Researcher: The target is a quercetin dioxygenase-like cupin family protein: MKFISSTEMRDIPPLPEQYHAHFTGETALEELHAGATPDDASVLLVRFEPGARNNWHSHTGGQLLFVTDGEGYVQARGEAPVLVRAGDAVACPPDEEHWHGATPEGPGMTHLAVTYGKIVWLDGHEPH

The starting nanobody, numbered sequentially, is: QVQLQESGGGLVQAGGSLRLSCVASGRFLSLVLSVWFRQAPGKERKFVAAIEYEETTYAESVKGRFTISRDNAKNTVHLQMNSLKPEDTAVYYCHSEERVFNADYWGKGTQVTVSS

Predicted starting complex, target first:
């Protein structure tokens, strides 16, 4: 078993520079579990600073988000944004196009992401 | 950032065997596609074998002689090379793609030399 303390989870390392094109604002991200098969999840801990977000994307195997701290938005394409905060969960079906990030006016947002398959980034760096 | 390091190359007589390893280290090690390429001097880099999740694919010139495998617990991909021929002489490169950002990585290569 691998133990990760709550102290270590507060010190999430910054998003590597090579991936900055997929995000707006300051983001930190750590992989807690590396998925190795289609049925195995990748588990990430993600911190968005206020107003930070990812670009539109999808996951070929779907994604579950669980908000651990703060508040943000999740929006599926063609739907209204949903306000989420600590304790909320969002289940995204396979191939759903969406984005998520922290509200500009809030304290930021931290969430777990349980993800299957691979990410597909969409054109543009701005939300629709 | 992911780093790929090949090992296991060397000089071997025709008909012999070698086992190449590609060890991945760093952050974001959800590697799903791994590929061996080889490049002979003055030639373009050519596909040898691939493993995507559990599925394997081989170039015709190596089928039946080479086997690709993966040890996910050690973040290592292997290429078992049997019945080696002088035409297998090349630098062998490991290439991998990860699923978190859909990024790809290349190793620096390992030399395999097969003598008559």
């Amino acid at each position: 078993m691998k133990f990760i303390s709550s102290t270590e989870m507060r010190d999430i390392p910054p998003l590597p520079e090579q991936y900055h094109a997929h995000f707006t604002g300051e983001t930190a991200l750590e992989e807690l579990h590396a998925g190795a098969t289609p049925d195995d999840a990748s588990v990430l801990l993600v911190r968005f600073e206020p107003g930070a977000r990812n670009n539109w994307h999808s996951h070929t195997g779907g994604q579950l988000l669980f908000v651990t701290d703060g508040e943000g938005y999740v929006q599926a394409r063609g739907e209204a944004p949903v306000l989420v905060r600590a304790g909320d969960a969002v289940a995204c079906p396979p191939d759903e196009e969406h984005w998520h990030g922290a509200t500009p006016e809030g304290p930021g947002m931290t969430h777990l992401a349980v993800t299957y398959g691979k990410i597909v980034w969409l054109d543009g760096h701005e939300p629709h | 950032q992911v780093q790929l390091q090949e090992s296991g190359g060397g000089l071997v007589q025709a008909g012999g065997s070698l086992r190449l390893s590609c060890v991945a280290s760093g952050r974001f090690l959800s590697l799903v596609l791994s590929v061996w390429f080889r490049q002979a001097p003055g030639k373009e880099r050519k596909f040898v074998a691939a493993i995507e999740y559990e599925e394997t694919t081989y170039a015709e010139s190596v089928k039946g002689r080479f086997t690709i495998s993966r040890d996910n617990a050690k973040n290592t991909v292997h290429l078992q090379m049997n019945s080696l021929k002088p035409e297998d002489t090349a630098v062998y490169y490991c290439h991998s793609e990860e699923r978190v950002f859909n990024a790809d990585y290349w190793g620096k290569g390992t030399q395999v030399t097969v003598s008559s």

Modeller: All structures and outcomes here are computed predictions, so real binding may differ.

Researcher: Binder L29, in CDR1, makes a backbone hydrogen bond to target E31. Does binding get worse or better with L29->H?

Modeller: Most likely neither, so leucine stays. The modelled histidine hydrogen-bonds to target Y19 and rests against target Y19, L29 and E31. Burying a polar ring may offset those gains.

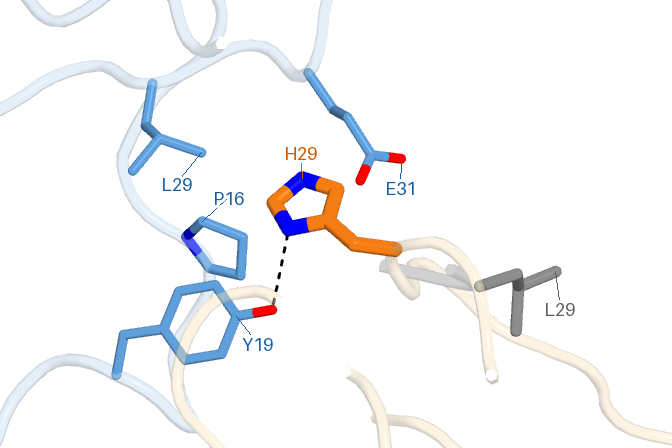
L29->H near target Y19, L29 and E31, with the old binder overlaid on the new pose: old side chain gray, new orange, target residues blue. These views use one predicted model apiece and draw its polar contacts as dashes; the description keeps to bonds found in a majority of the models.

Researcher: Binder Y53, in CDR2, lies against the target loop at A36, T37 and P38. Does Y53->L make a weaker binder?

Modeller: Yes, it is predicted to be weaker. The mutant can't be placed reliably, but leucine may cover that loop less well than a broad ring.

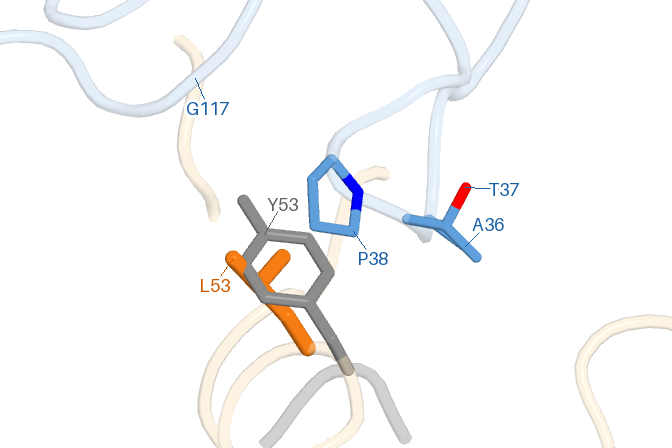
Y53->L beside target A36, T37 and P38.

Researcher: Binder N102, in CDR3, grazes target K118 and I119. Is N102->Y good or bad for binding?

Modeller: Neither, by prediction, so the parent stands. Tyrosine leans on target K118, apparently to little benefit.

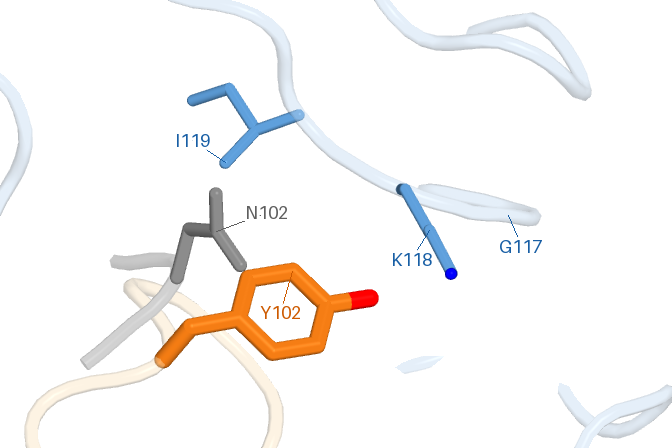
N102->Y with target G117, K118 and I119.

Researcher: Binder E98, in CDR3, just brushes Y19 on a target helix. Is binding preserved with E98->Q?

Modeller: No, predicted binding is reduced. No dependable pose emerges, though glutamine's similar size suggests the negative charge matters.

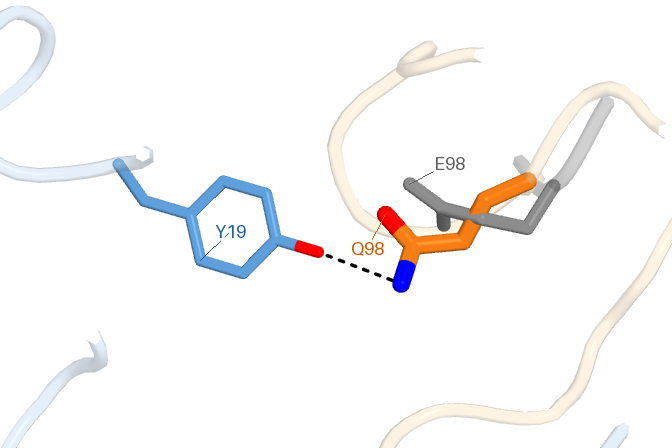
E98->Q next to target Y19.

Researcher: Binder V100, in CDR3, touches L44 on a target strand. Is V100->A an improvement over the parent?

Modeller: Yes, a predicted improvement, and it becomes the parent. Alanine only skims target L44 and I119, but binder L29, E98 and R99 gain packing against target L29, Y19 and S42, respectively. A smaller side chain may let its neighbours settle closer.

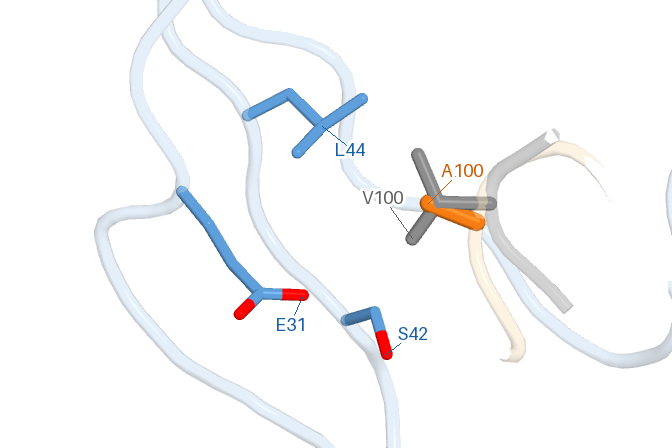
V100->A with target E31, S42 and L44.

Researcher: Binder F101, in CDR3, sits among target Y19, F23, L29, L44, I119 and W121. What's the verdict on F101->V?

Modeller: Unfavourable, with weaker binding expected. Valine keeps target Y19, F23 and W121, adding a backbone hydrogen bond to the last, but loses the others. It seems too short to span this hydrophobic pocket.

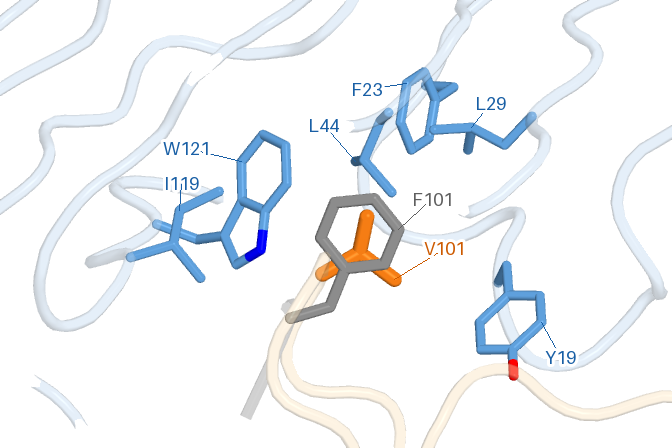
F101->V amid target Y19, F23, L44 and W121.

Researcher: Binder L29 now nestles against target Y19, L29 and E31. Is binding worse or better with L29->A?

Modeller: Far worse, the prediction says. Alanine holds no lasting contact, and binder Y105 loses its hydrogen bond to target Y19. Leucine's bulk probably helps seat CDR1.

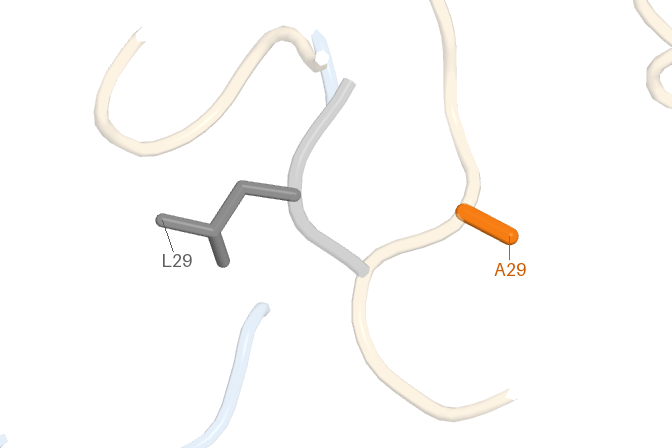
L29->A, with the old binder overlaid on the new pose and no target residue near enough to draw.

Researcher: Binder N102 now hydrogen-bonds to the backbone of target I119. Does N102->G weaken binding?

Modeller: It's predicted to be equivalent, and the parent stays. Glycine gives up that bond, which appears dispensable, while binder A100 gains contact with target L44.

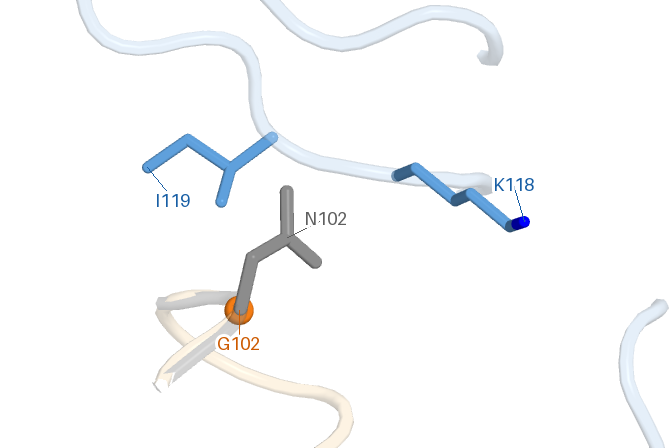
N102->G beside target K118 and I119.

Researcher: Binder E98 now rests on target Y19. Good or bad for binding: E98->T?

Modeller: Very bad, as modelled. The pose is uncertain, but threonine lacks both glutamate's charge and its reach, and both may count.

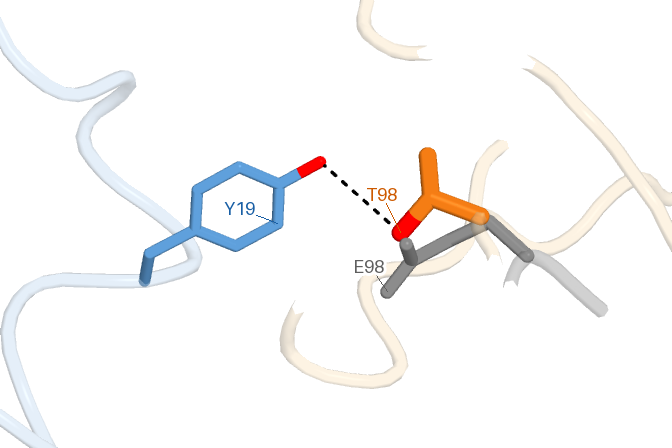
E98->T next to target Y19.

Researcher: Binder F101 occupies the hydrophobic pocket, and binder N102 bonds to target I119. Is binding preserved with F101->L/N102->G?

Modeller: Preserved and improved, by prediction, so both mutations carry forward. Leucine contacts target Y19, L29 and L44, with a backbone hydrogen bond to W121, while glycine hardly meets target I119. Binder R99 gains hydrogen bonds to the target backbone at T115 and G117. Since glycine alone is neutral, leucine's fit probably contributes, perhaps helped by a more flexible neighbour.

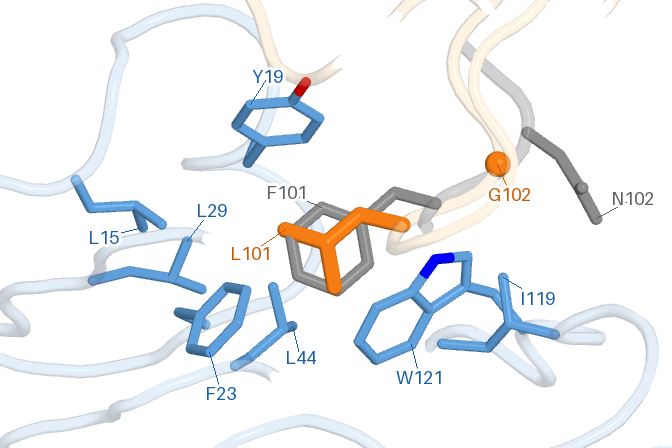
F101->L/N102->G with target Y19, L29, L44, I119 and W121.

Researcher: Binder L101 touches target Y19, L29 and L44. Does L101->K improve on the parent?

Modeller: No, it's a large predicted step backward. There is no trustworthy pose, but burying a charge among hydrophobic residues is probably costly.

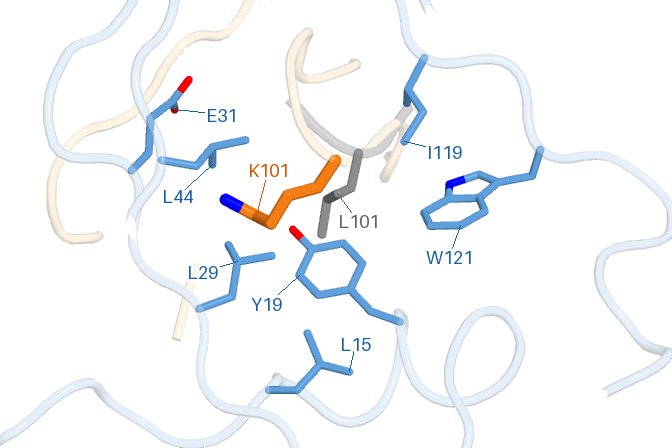
L101->K amid target Y19, L29, E31 and L44.

Researcher: Binder E52, in CDR2, has no consistent target contact. What's the verdict on E52->I?

Modeller: Unfavourable, with much weaker computed binding. Isoleucine doesn't engage the target either, so the contacts leave this unexplained.

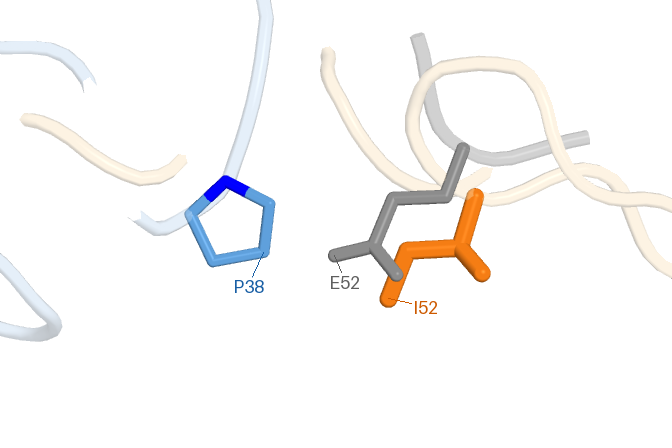
E52->I with target P38.

Researcher: Binder S30, in CDR1, hydrogen-bonds to target E31 through both backbone and side chain. Worse or better with S30->I?

Modeller: Worse is the expectation. Isoleucine keeps the backbone bond and touches target E31 and A34, which apparently can't replace the hydroxyl's bond.

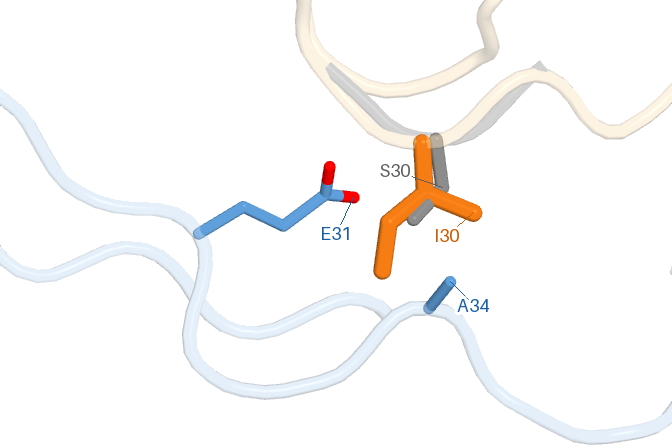
S30->I beside target E31 and A34.

Researcher: Back at binder L101, against target Y19, L29 and L44, does L101->A make a weaker binder?

Modeller: Yes, far weaker in the prediction. Alanine retains target Y19 and the backbone bond to W121 but misses both target leucines, probably leaving the pocket underfilled.

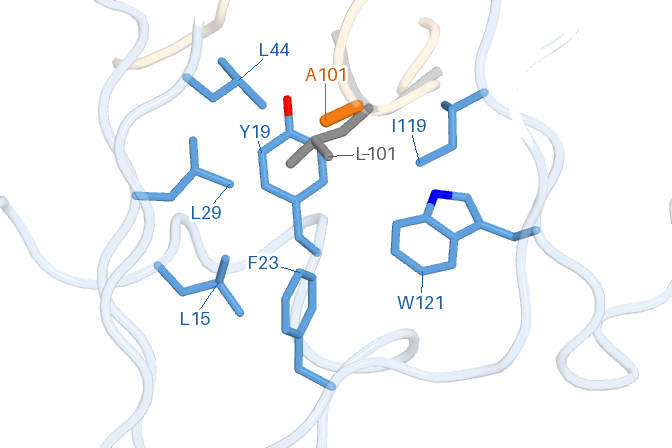
L101->A amid target Y19, L29, L44 and W121.

Researcher: With binder E52 making no stable target contact, is E52->F good or bad?

Modeller: Bad for predicted binding, although phenylalanine reaches target P38. Both hydrophobic replacements do worse, so glutamate may help through its charge or the loop's shape.

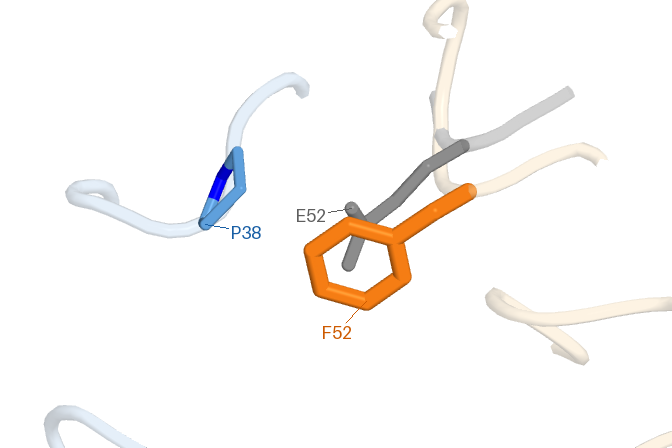
E52->F with target P38.

Researcher: Binder Y105, in CDR3, now hydrogen-bonds to target Q18. Is binding preserved with Y105->N?

Modeller: No, it's expected to fall sharply. Asparagine scarcely reaches target Q18, and binder L29 and L101 lose contact with target L29 and L44, respectively. Tyrosine may brace the wider interface.

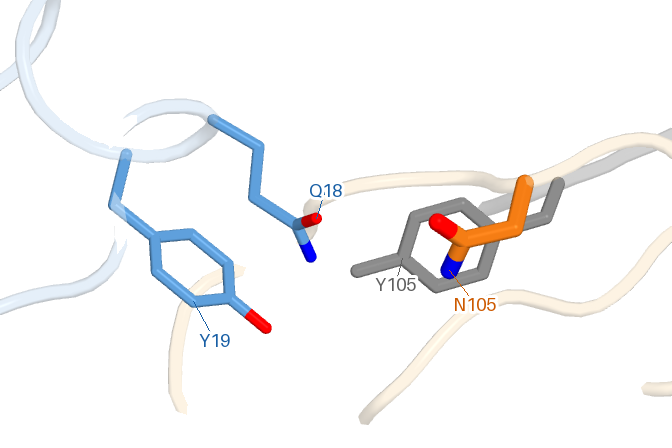
Y105->N near target Q18 and Y19.

Researcher: Binder L29 meets target Y19, L29 and E31, while binder Y53 covers target A36 to P38. Is L29->F/Y53->L an improvement?

Modeller: No, a predicted step backward. Phenylalanine adds target P16, but the new leucine keeps only target A36. Y53->L is also unfavourable alone in the starting design, so it may be responsible; phenylalanine's own effect is unresolved.

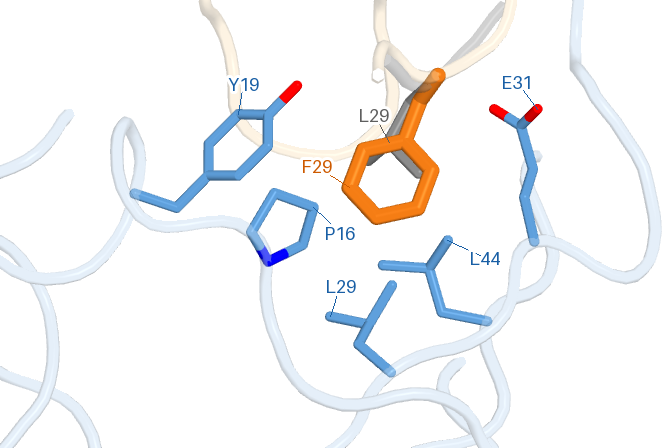
L29->F with target P16, Y19, L29 and E31.

Researcher: Which design comes out best?

Modeller: The V100->A/F101->L/N102->G mutant, predicted to bind far better than the start, with moderate confidence in its interface: QVQLQESGGGLVQAGGSLRLSCVASGRFLSLVLSVWFRQAPGKERKFVAAIEYEETTYAESVKGRFTISRDNAKNTVHLQMNSLKPEDTAVYYCHSEERALGADYWGKGTQVTVSS

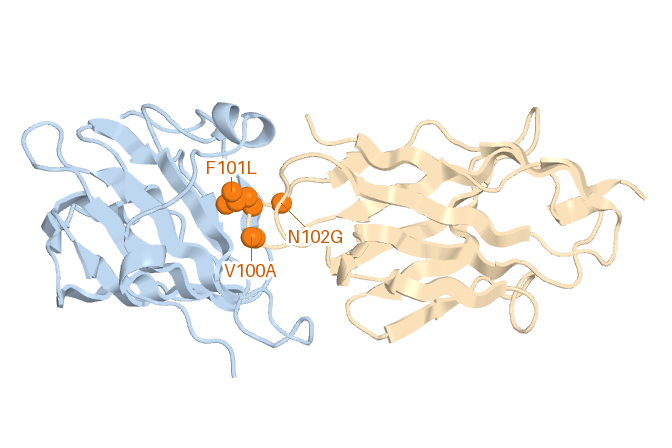
The final complex, target pale blue and binder pale orange, with side chains changed by V100->A/F101->L/N102->G as orange spheres.

Researcher: What does this target want from a binder?

Modeller: In CDR3, the predictions favour a hydrophobic side chain at 101 long enough to reach target Y19, L29 and L44, with leucine flanked by small A100 and G102 doing best. Binder R99 bonds to the target backbone at D40, T115 and G117, though no mutant tests it. The target helix suits acidic E98 against its Y19, and the long, hydrogen-bonding Y105 against its Q18.

Elsewhere on the binder, they favour leucine-sized bulk at 29, serine's hydroxyl at 30 for target E31, and tyrosine's ring at 53 over target A36 to P38. They argue against lysine or short side chains at 101, shrinking 29 or 105, removing the charge at 98, and hydrophobic replacements for E52, even though it has no steady partner on the target.